Interviewer: The target is a DUF4352 domain-containing protein, with this sequence: MEAAPEAAAPAVGVPFTADMGGGNTARITIISAEYTASVSAQSFAPASQNGGFLLLDVLWETEEGVTSSNPLYFDAKDAEGRKGEMYMFADGQLGSGEVLPGDKSRGFVAFDMAPGAATVTVTDPLLQAAARIEVGG

The starting minibinder has this sequence: QSRFEYLFYRLLGDRRKARRLKGKMERALHDGKLTPAEALREFEEIAADFDLSDETRDMFRAMFLKMYRRFLEERR

The two are predicted to dock like this:
């Protein structure tokens, strides 16, 4: 007898779960991922050093227990395996804070990195990998 | 480095506090003997003196752990 089909792999637009530890599970959706030249209207915001930004529109929900959203729980690597630089000046950045079941947190996470395919990793609060999703490819 | 210092200031709204917190975090990592569990405990002890909201504490904890990971990578 064949094993039951595995759950769908994480993909843009498809909710996935991330184990945040302590019996707490997040339900995360990367609503969209785009590569863009600018993510901030602020005059002091540094320009990209890699041609632009990978910009993620993130929906953060709590599946079990209580989780806290945090833009720093996201990492990205480009197709060459180079780490994207977390960009902390994006307008509308995903907030950090407690998300109770039934509540949502939504916002942007941006990385200063080269265009093309990228692997986005969502981590738990100890920065251990909890989910991976391919974007831009 | 300077990007993190500016972010410290934006989150705390106080240049002296930002420099003090950043300096304590950097000094804790400089000793080079921390396990991950010890690094987390050091952060919590440092952060206790700054009366941070939970949201801000979560941001600085993640930032400290990213600095710690970078420190370990440089020591290889």
């Amino acid at each position: 007898m064949e094993a039951a089909p595995e759950a769908a792999a994480p993909a843009v637009g498809v909710p996935f779960t991330a184990d945040m530890g302590g019996g707490n599970t997040a339900r995360i959706t990367i609503i969209s991922a785009e590569y863009t030249a600018s993510v901030s209207a602020q005059s002091f915001a540094p320009a990209s050093q890699n041609g632009g930004f990978l910009l993620l529109d993130v929906l953060w929900e709590t599946e079990e227990g209580v989780t806290s959203s945090n833009p720093l729980y996201f990492d990205a690597k480009d197709a060459e395996g180079r780490k994207g630089e977390m960009y902390m000046f994006a307008d509308g950045q995903l907030g950090s804070g407690e998300v109770l079941p039934g509540d949502k947190s939504r916002g942007f996470v941006a990385f200063d990195m080269a265009p093309g395919a990228a692997t986005v990793t969502v981590t738990d609060p100890l920065l251990q990998a909890a989910a991976r999703i391919e974007v831009g490819g | 480095q300077s990007r993190f210092e500016y972010l410290f200031y934006r989150l705390l709204g106080d240049r002296r506090k930002a420099r003090r917190l950043k300096g304590k975090m950097e000094r804790a990592l400089h000793d080079g003997k921390l396990t991950p569990a010890e690094a987390l405990r050091e952060f919590e002890e440092i952060a206790a003196d700054f009366d941070l909201s939970d949201e801000t504490r979560d941001m600085f904890r993640a930032m400290f752990l990213k600095m710690y990971r970078r420190f370990l990578e440089e020591r290889r």

All structures and binding outcomes here are computed predictions, not measurements.

The first design combines the binder mutations E55Q, D58E and M63E. The backbones of E55 and D58 hydrogen-bond to target S96 and N70, respectively, while M63 grazes target L72. Gain, loss or wash?

Designer: A large predicted loss, with no reliable bound arrangement. Putting a charge beside the hydrophobic target L72 may be costly, but the three effects can't be separated. The starting design remains the current lead.

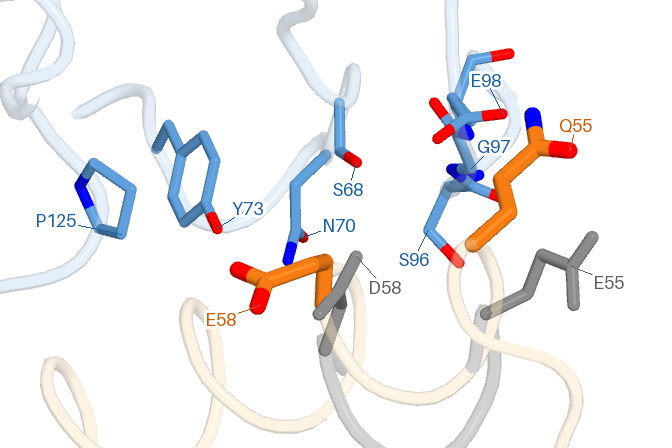
E55Q and D58E are overlaid on the earlier pose near target N70 and S96, with old side chains gray, new ones orange and target residues blue. Dashes in these pictures mark polar contacts in a single prediction; only those that persist from model to model count as bonds in the text.

Interviewer: Binder E73, on helix 4, forms a salt bridge with target K83. Is binding stronger or weaker with E73Q?

Designer: Much weaker, by prediction, and the binder's placement becomes uncertain. Glutamine is similar in size but neutral, which suggests that the charge pairing matters.

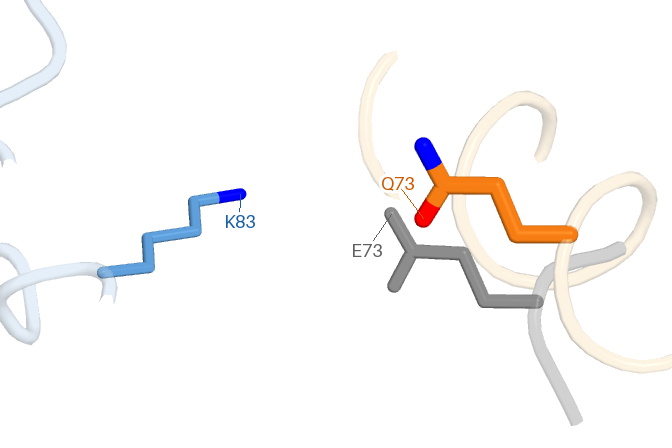
E73Q is shown with target K83.

Interviewer: Binder R61, also on helix 4, only brushes target Y73. Is R61F good or bad news?

Designer: Bad news: predicted binding suffers badly, and no convincing complex forms. So light a contact doesn't explain the drop, though an exposed site may suit arginine better than a hydrophobic ring.

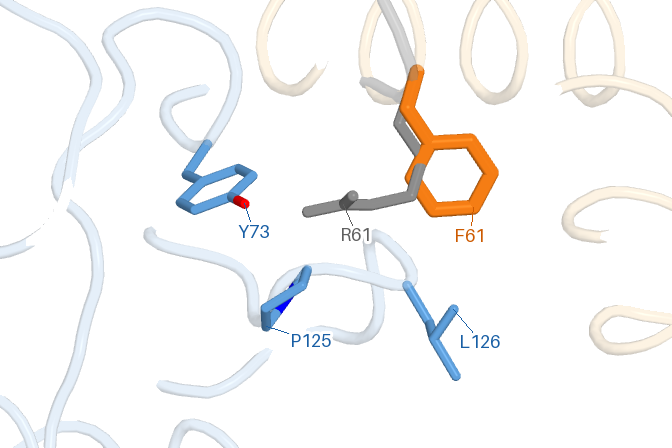
R61F is shown with target Y73, P125 and L126.

Interviewer: Binder R3 pairs with target E85, E55 contacts target S96, and L65 rests against target L126 and L127. Rate R3W, E55N and L65W together as positive, negative or null for affinity.

Designer: Strongly negative in the prediction, with no dependable pose. Losing a salt bridge or crowding the target's leucines could be responsible, but no mutation can be singled out.

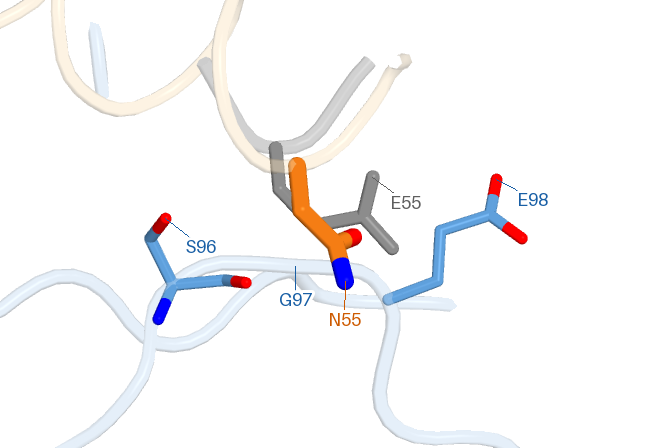
E55N is shown with target S96, G97 and E98.

Interviewer: Does L65I alone, facing those same two target leucines, make the binder stick better?

Designer: No, modelled binding is far worse, and the pose is unresolved. Isoleucine is also hydrophobic but branches closer to the backbone, so this site probably depends on leucine's shape or its greater preference for helices.

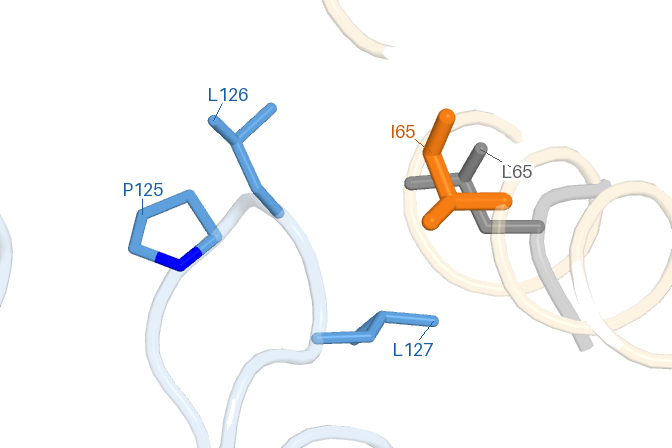
L65I is shown with target P125, L126 and L127.

Interviewer: Next come L65E, R69K and E73D. Binder L65 meets the leucine pair, R69 bridges to target D75 and leans on target L127, and E73 pairs with target K83. Does this design gain or lose affinity against the current lead?

Designer: It loses a great deal of predicted affinity and can't be placed reliably. A charge against the leucines and shorter reach at both salt bridges are plausible causes, in unknown proportions.

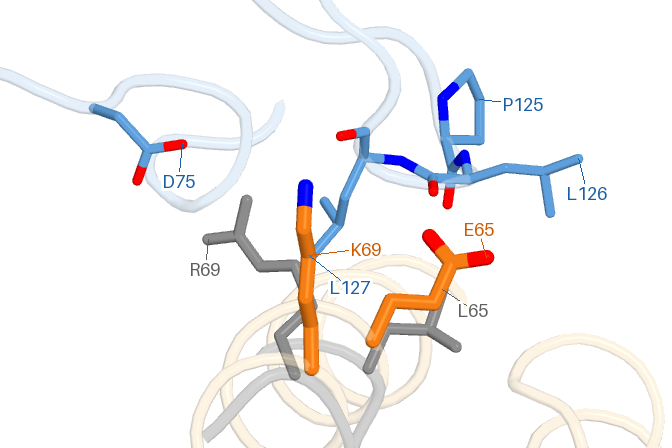
L65E and R69K are overlaid on the earlier pose near target D75, L126 and L127.

Interviewer: Binder M59, on helix 4, nestles against target P71, L72 and S96. A quick check on M59L: gain, loss or wash?

Designer: A predicted gain, so M59L enters the current lead. Leucine keeps target P71 and S96 but gives up L72, while binder R3 gains a salt bridge with target D112. The shorter, less flexible side chain may let the binder seat better.

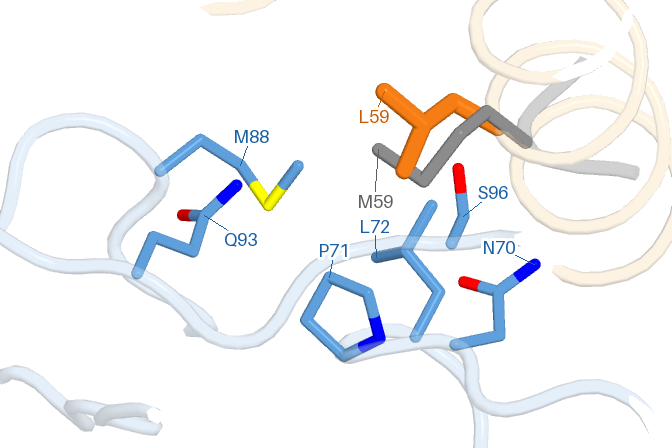
M59L is shown with target P71, L72, M88 and S96.

Interviewer: In that lead, binder E55 still bonds through its backbone to target S96. Pick the word for binding with E55I: stronger or weaker?

Designer: Far weaker, as computed, with no trustworthy pose to inspect. A branched, hydrophobic side chain may fit poorly beside the target's polar serine.

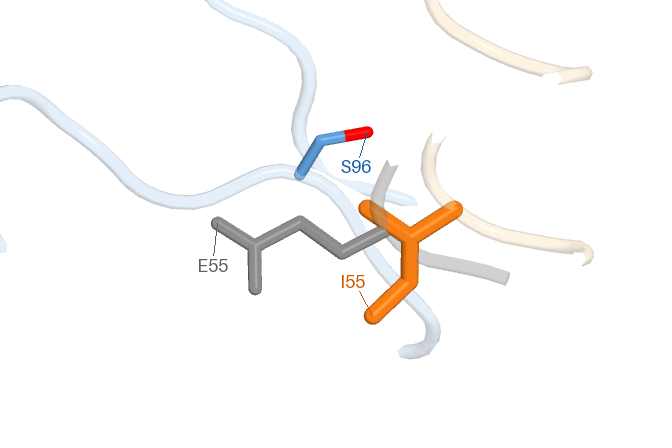
E55I is shown with target S96.

Interviewer: Binder D58 makes a backbone hydrogen bond to target N70. What's the news for D58A?

Designer: Predicted binding suffers, so aspartate stays. Alanine keeps the same backbone bond, which leaves the decline unexplained by the contacts.

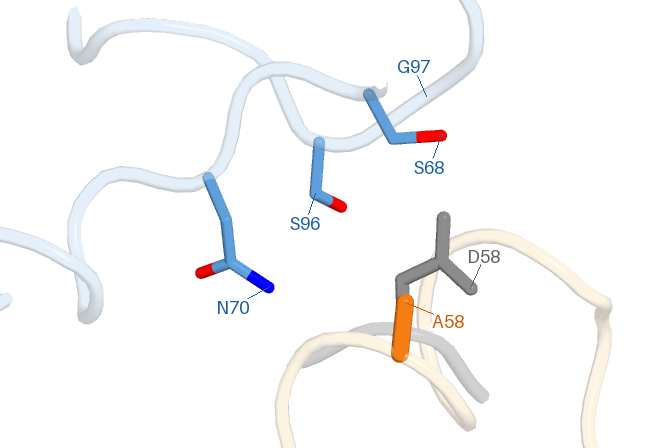
D58A is shown with target S68, N70, S96 and G97.

Interviewer: Binder A37, on helix 3, has no consistent contact with the target. Is A37R positive, negative or null for affinity?

Designer: Positive, by prediction, and it joins M59L in the current lead. The arginine just reaches target L126. On helix 1, binder R3 gains packing against target P46 and Y87, and binder L7 against target F89, so the benefit may come indirectly from a small shift in seating.

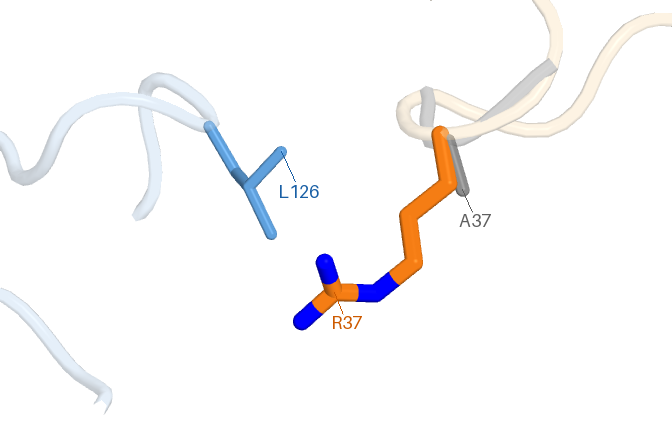
A37R is shown with target L126.

Interviewer: Binder L7 lies against target M88 and F89, R10 against target F44, and M63 against target L72. Do L7Y, R10Y and M63L together make it stick better?

Designer: Yes, modelled binding improves, and all three carry forward. Binder Y7 packs along target M86, Y87, M88 and F89 and hydrogen-bonds to the backbones of M86 and M88. Binder Y10 meets target F44 and F89, while L63 only skims target L72 and M86. Binder Y6 also replaces R3 against target P46.

Tyrosine plausibly suits this surface because its ring covers hydrophobic side chains while its hydroxyl can bond to exposed backbone. Still, the credit belongs to the three mutations as a set.

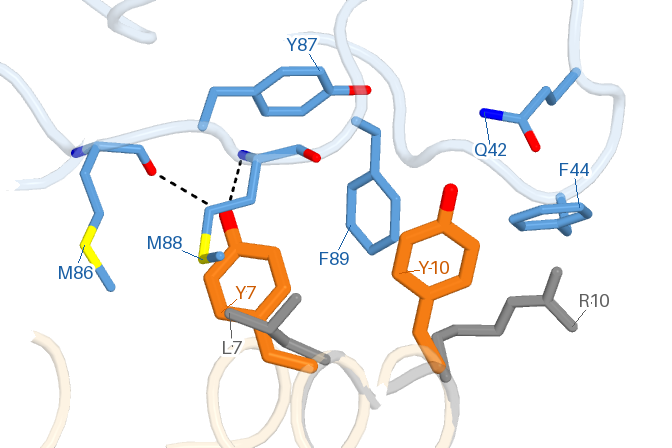
L7Y and R10Y are shown with target F44, M86, Y87, M88 and F89.

Interviewer: Now take F4W, Y7E and E55I. Binder F4 touches target M86, Y7 covers target M86 through F89, and E55 bonds to and rests on target S96. Is affinity gained or lost?

Designer: Predicted affinity falls sharply. Binder W4 finds no stable contact, E7 loses tyrosine's hydrogen bonds and touches only target M88 and F89, and I55 keeps just its backbone bond. Binder R3 also lets go of target Y87 and D112, and R37 of target L126. Losing the tyrosine probably hurts, but E55I is damaging alone in an earlier lead, so the blame is uncertain.

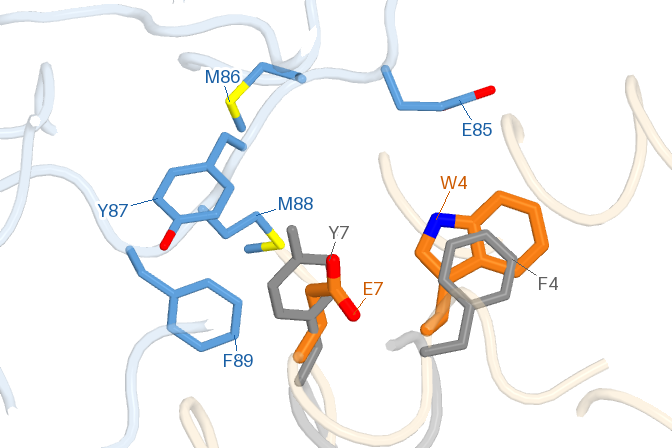
Y7E and F4W are shown with target E85 through F89.

Interviewer: Binder R19, on helix 2, makes no lasting target contact. Is R19E a gain, a loss or a wash?

Designer: A predicted wash, and the current lead stands. Glutamate doesn't engage the target either, so the charge reversal is probably too remote to matter.

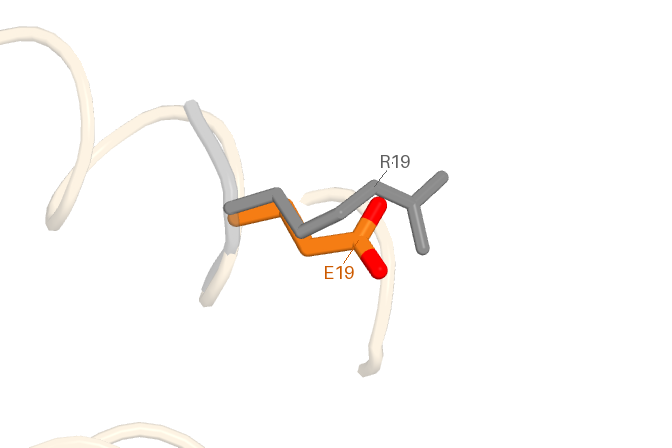
R19E is shown with no target residue close enough to draw.

Interviewer: Back at binder D58, with its backbone bond to target N70, is D58G stronger or weaker?

Designer: Neither; computed binding is about equal, and aspartate stays. Glycine preserves the bond, suggesting that the side chain is dispensable in this lead. Why alanine fares worse is unclear, and the two mutations sit in different leads.

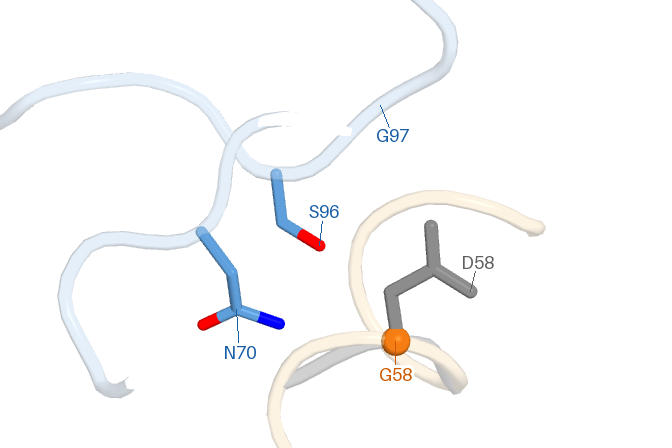
D58G is shown with target N70, S96 and G97.

Interviewer: Binder E55 has both packing and a backbone bond with target S96. Is E55S good or bad news?

Designer: Neutral news, by prediction, so it isn't kept. Serine retains the backbone bond and trades the packing for extra hydrogen bonds to target S96. These may offset each other, and the negative charge appears unnecessary.

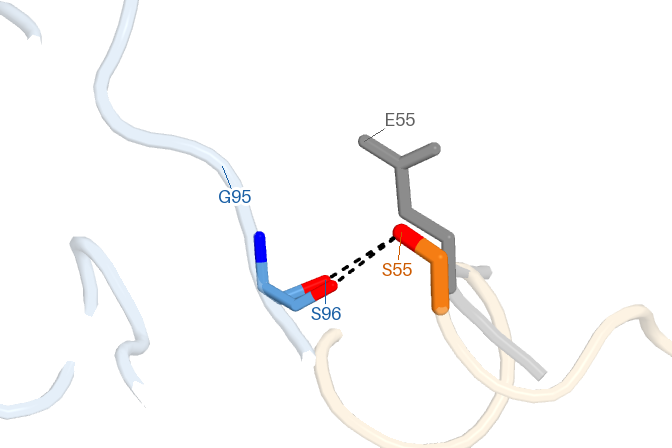
E55S is shown with target G95 and S96.

Interviewer: Binder E26, on helix 2, has no regular partner on the target. How do you rate E26D: positive, negative or null?

Designer: Null for expected affinity, leaving the current lead unchanged. Aspartate keeps the charge and also stays clear of the target, which probably explains the tolerance. Binder L63 settles against target L72 without evident benefit.

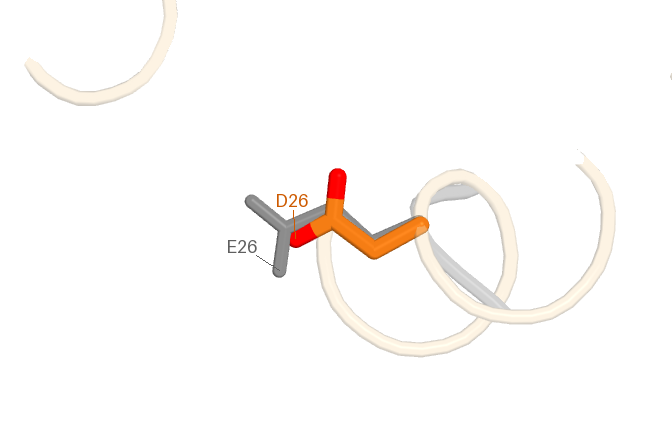
E26D is shown with no target residue near enough to include.

Interviewer: Which design is best overall?

Designer: The one carrying L7Y, R10Y, A37R, M59L and M63L. It is predicted to bind far better than the start, with a confidently modelled interface. Its sequence is: QSRFEYYFYYLLGDRRKARRLKGKMERALHDGKLTPREALREFEEIAADFDLSDETRDLFRALFLKMYRRFLEERR

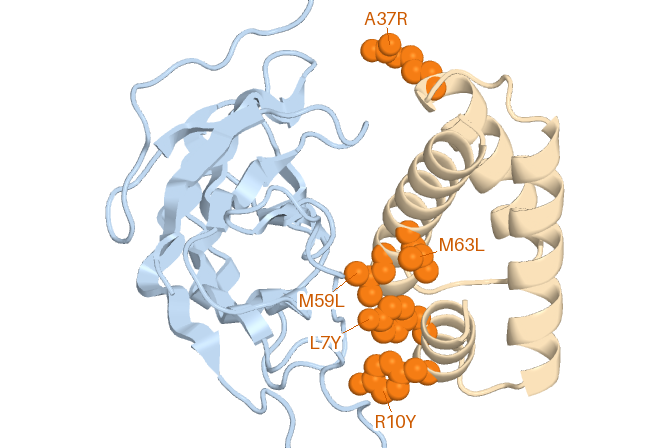
The final complex shows the target in pale blue and the binder in pale orange, with side chains that differ from the start as orange spheres.

Interviewer: What does this target want from a binder?

Designer: On helix 1, the predictions favor aromatic side chains. Binder F4, Y6, Y7 and Y10 cover target F44, P46 and the stretch from M86 to F89, with Y6 and Y7 also bonding to the target's backbone. Binder R3 adds a positive charge opposite target D112.

On helix 4, they favor closely fitting hydrophobic residues: leucine at 59 against target P71 and M88, alanine at 62 against target L72 and Y73, and leucine at 65 against target L126 and L127. Beside these, positive K66 and R69 pair with target D75, and negative E73 with target K83. Binder Y6, A62 and K66 are never varied, so their roles rest on modelled contacts alone. Helix 3 also meets target L126, with arginine favored over alanine at 37.

Binder positions 55 and 58 supply backbone hydrogen bonds, with glutamate or serine acceptable at 55 and aspartate or glycine at 58. The predictions argue against isoleucine at 55 or 65, alanine at 58, phenylalanine at 61 and neutral glutamine at 73, and show no benefit from the mutations on helix 2.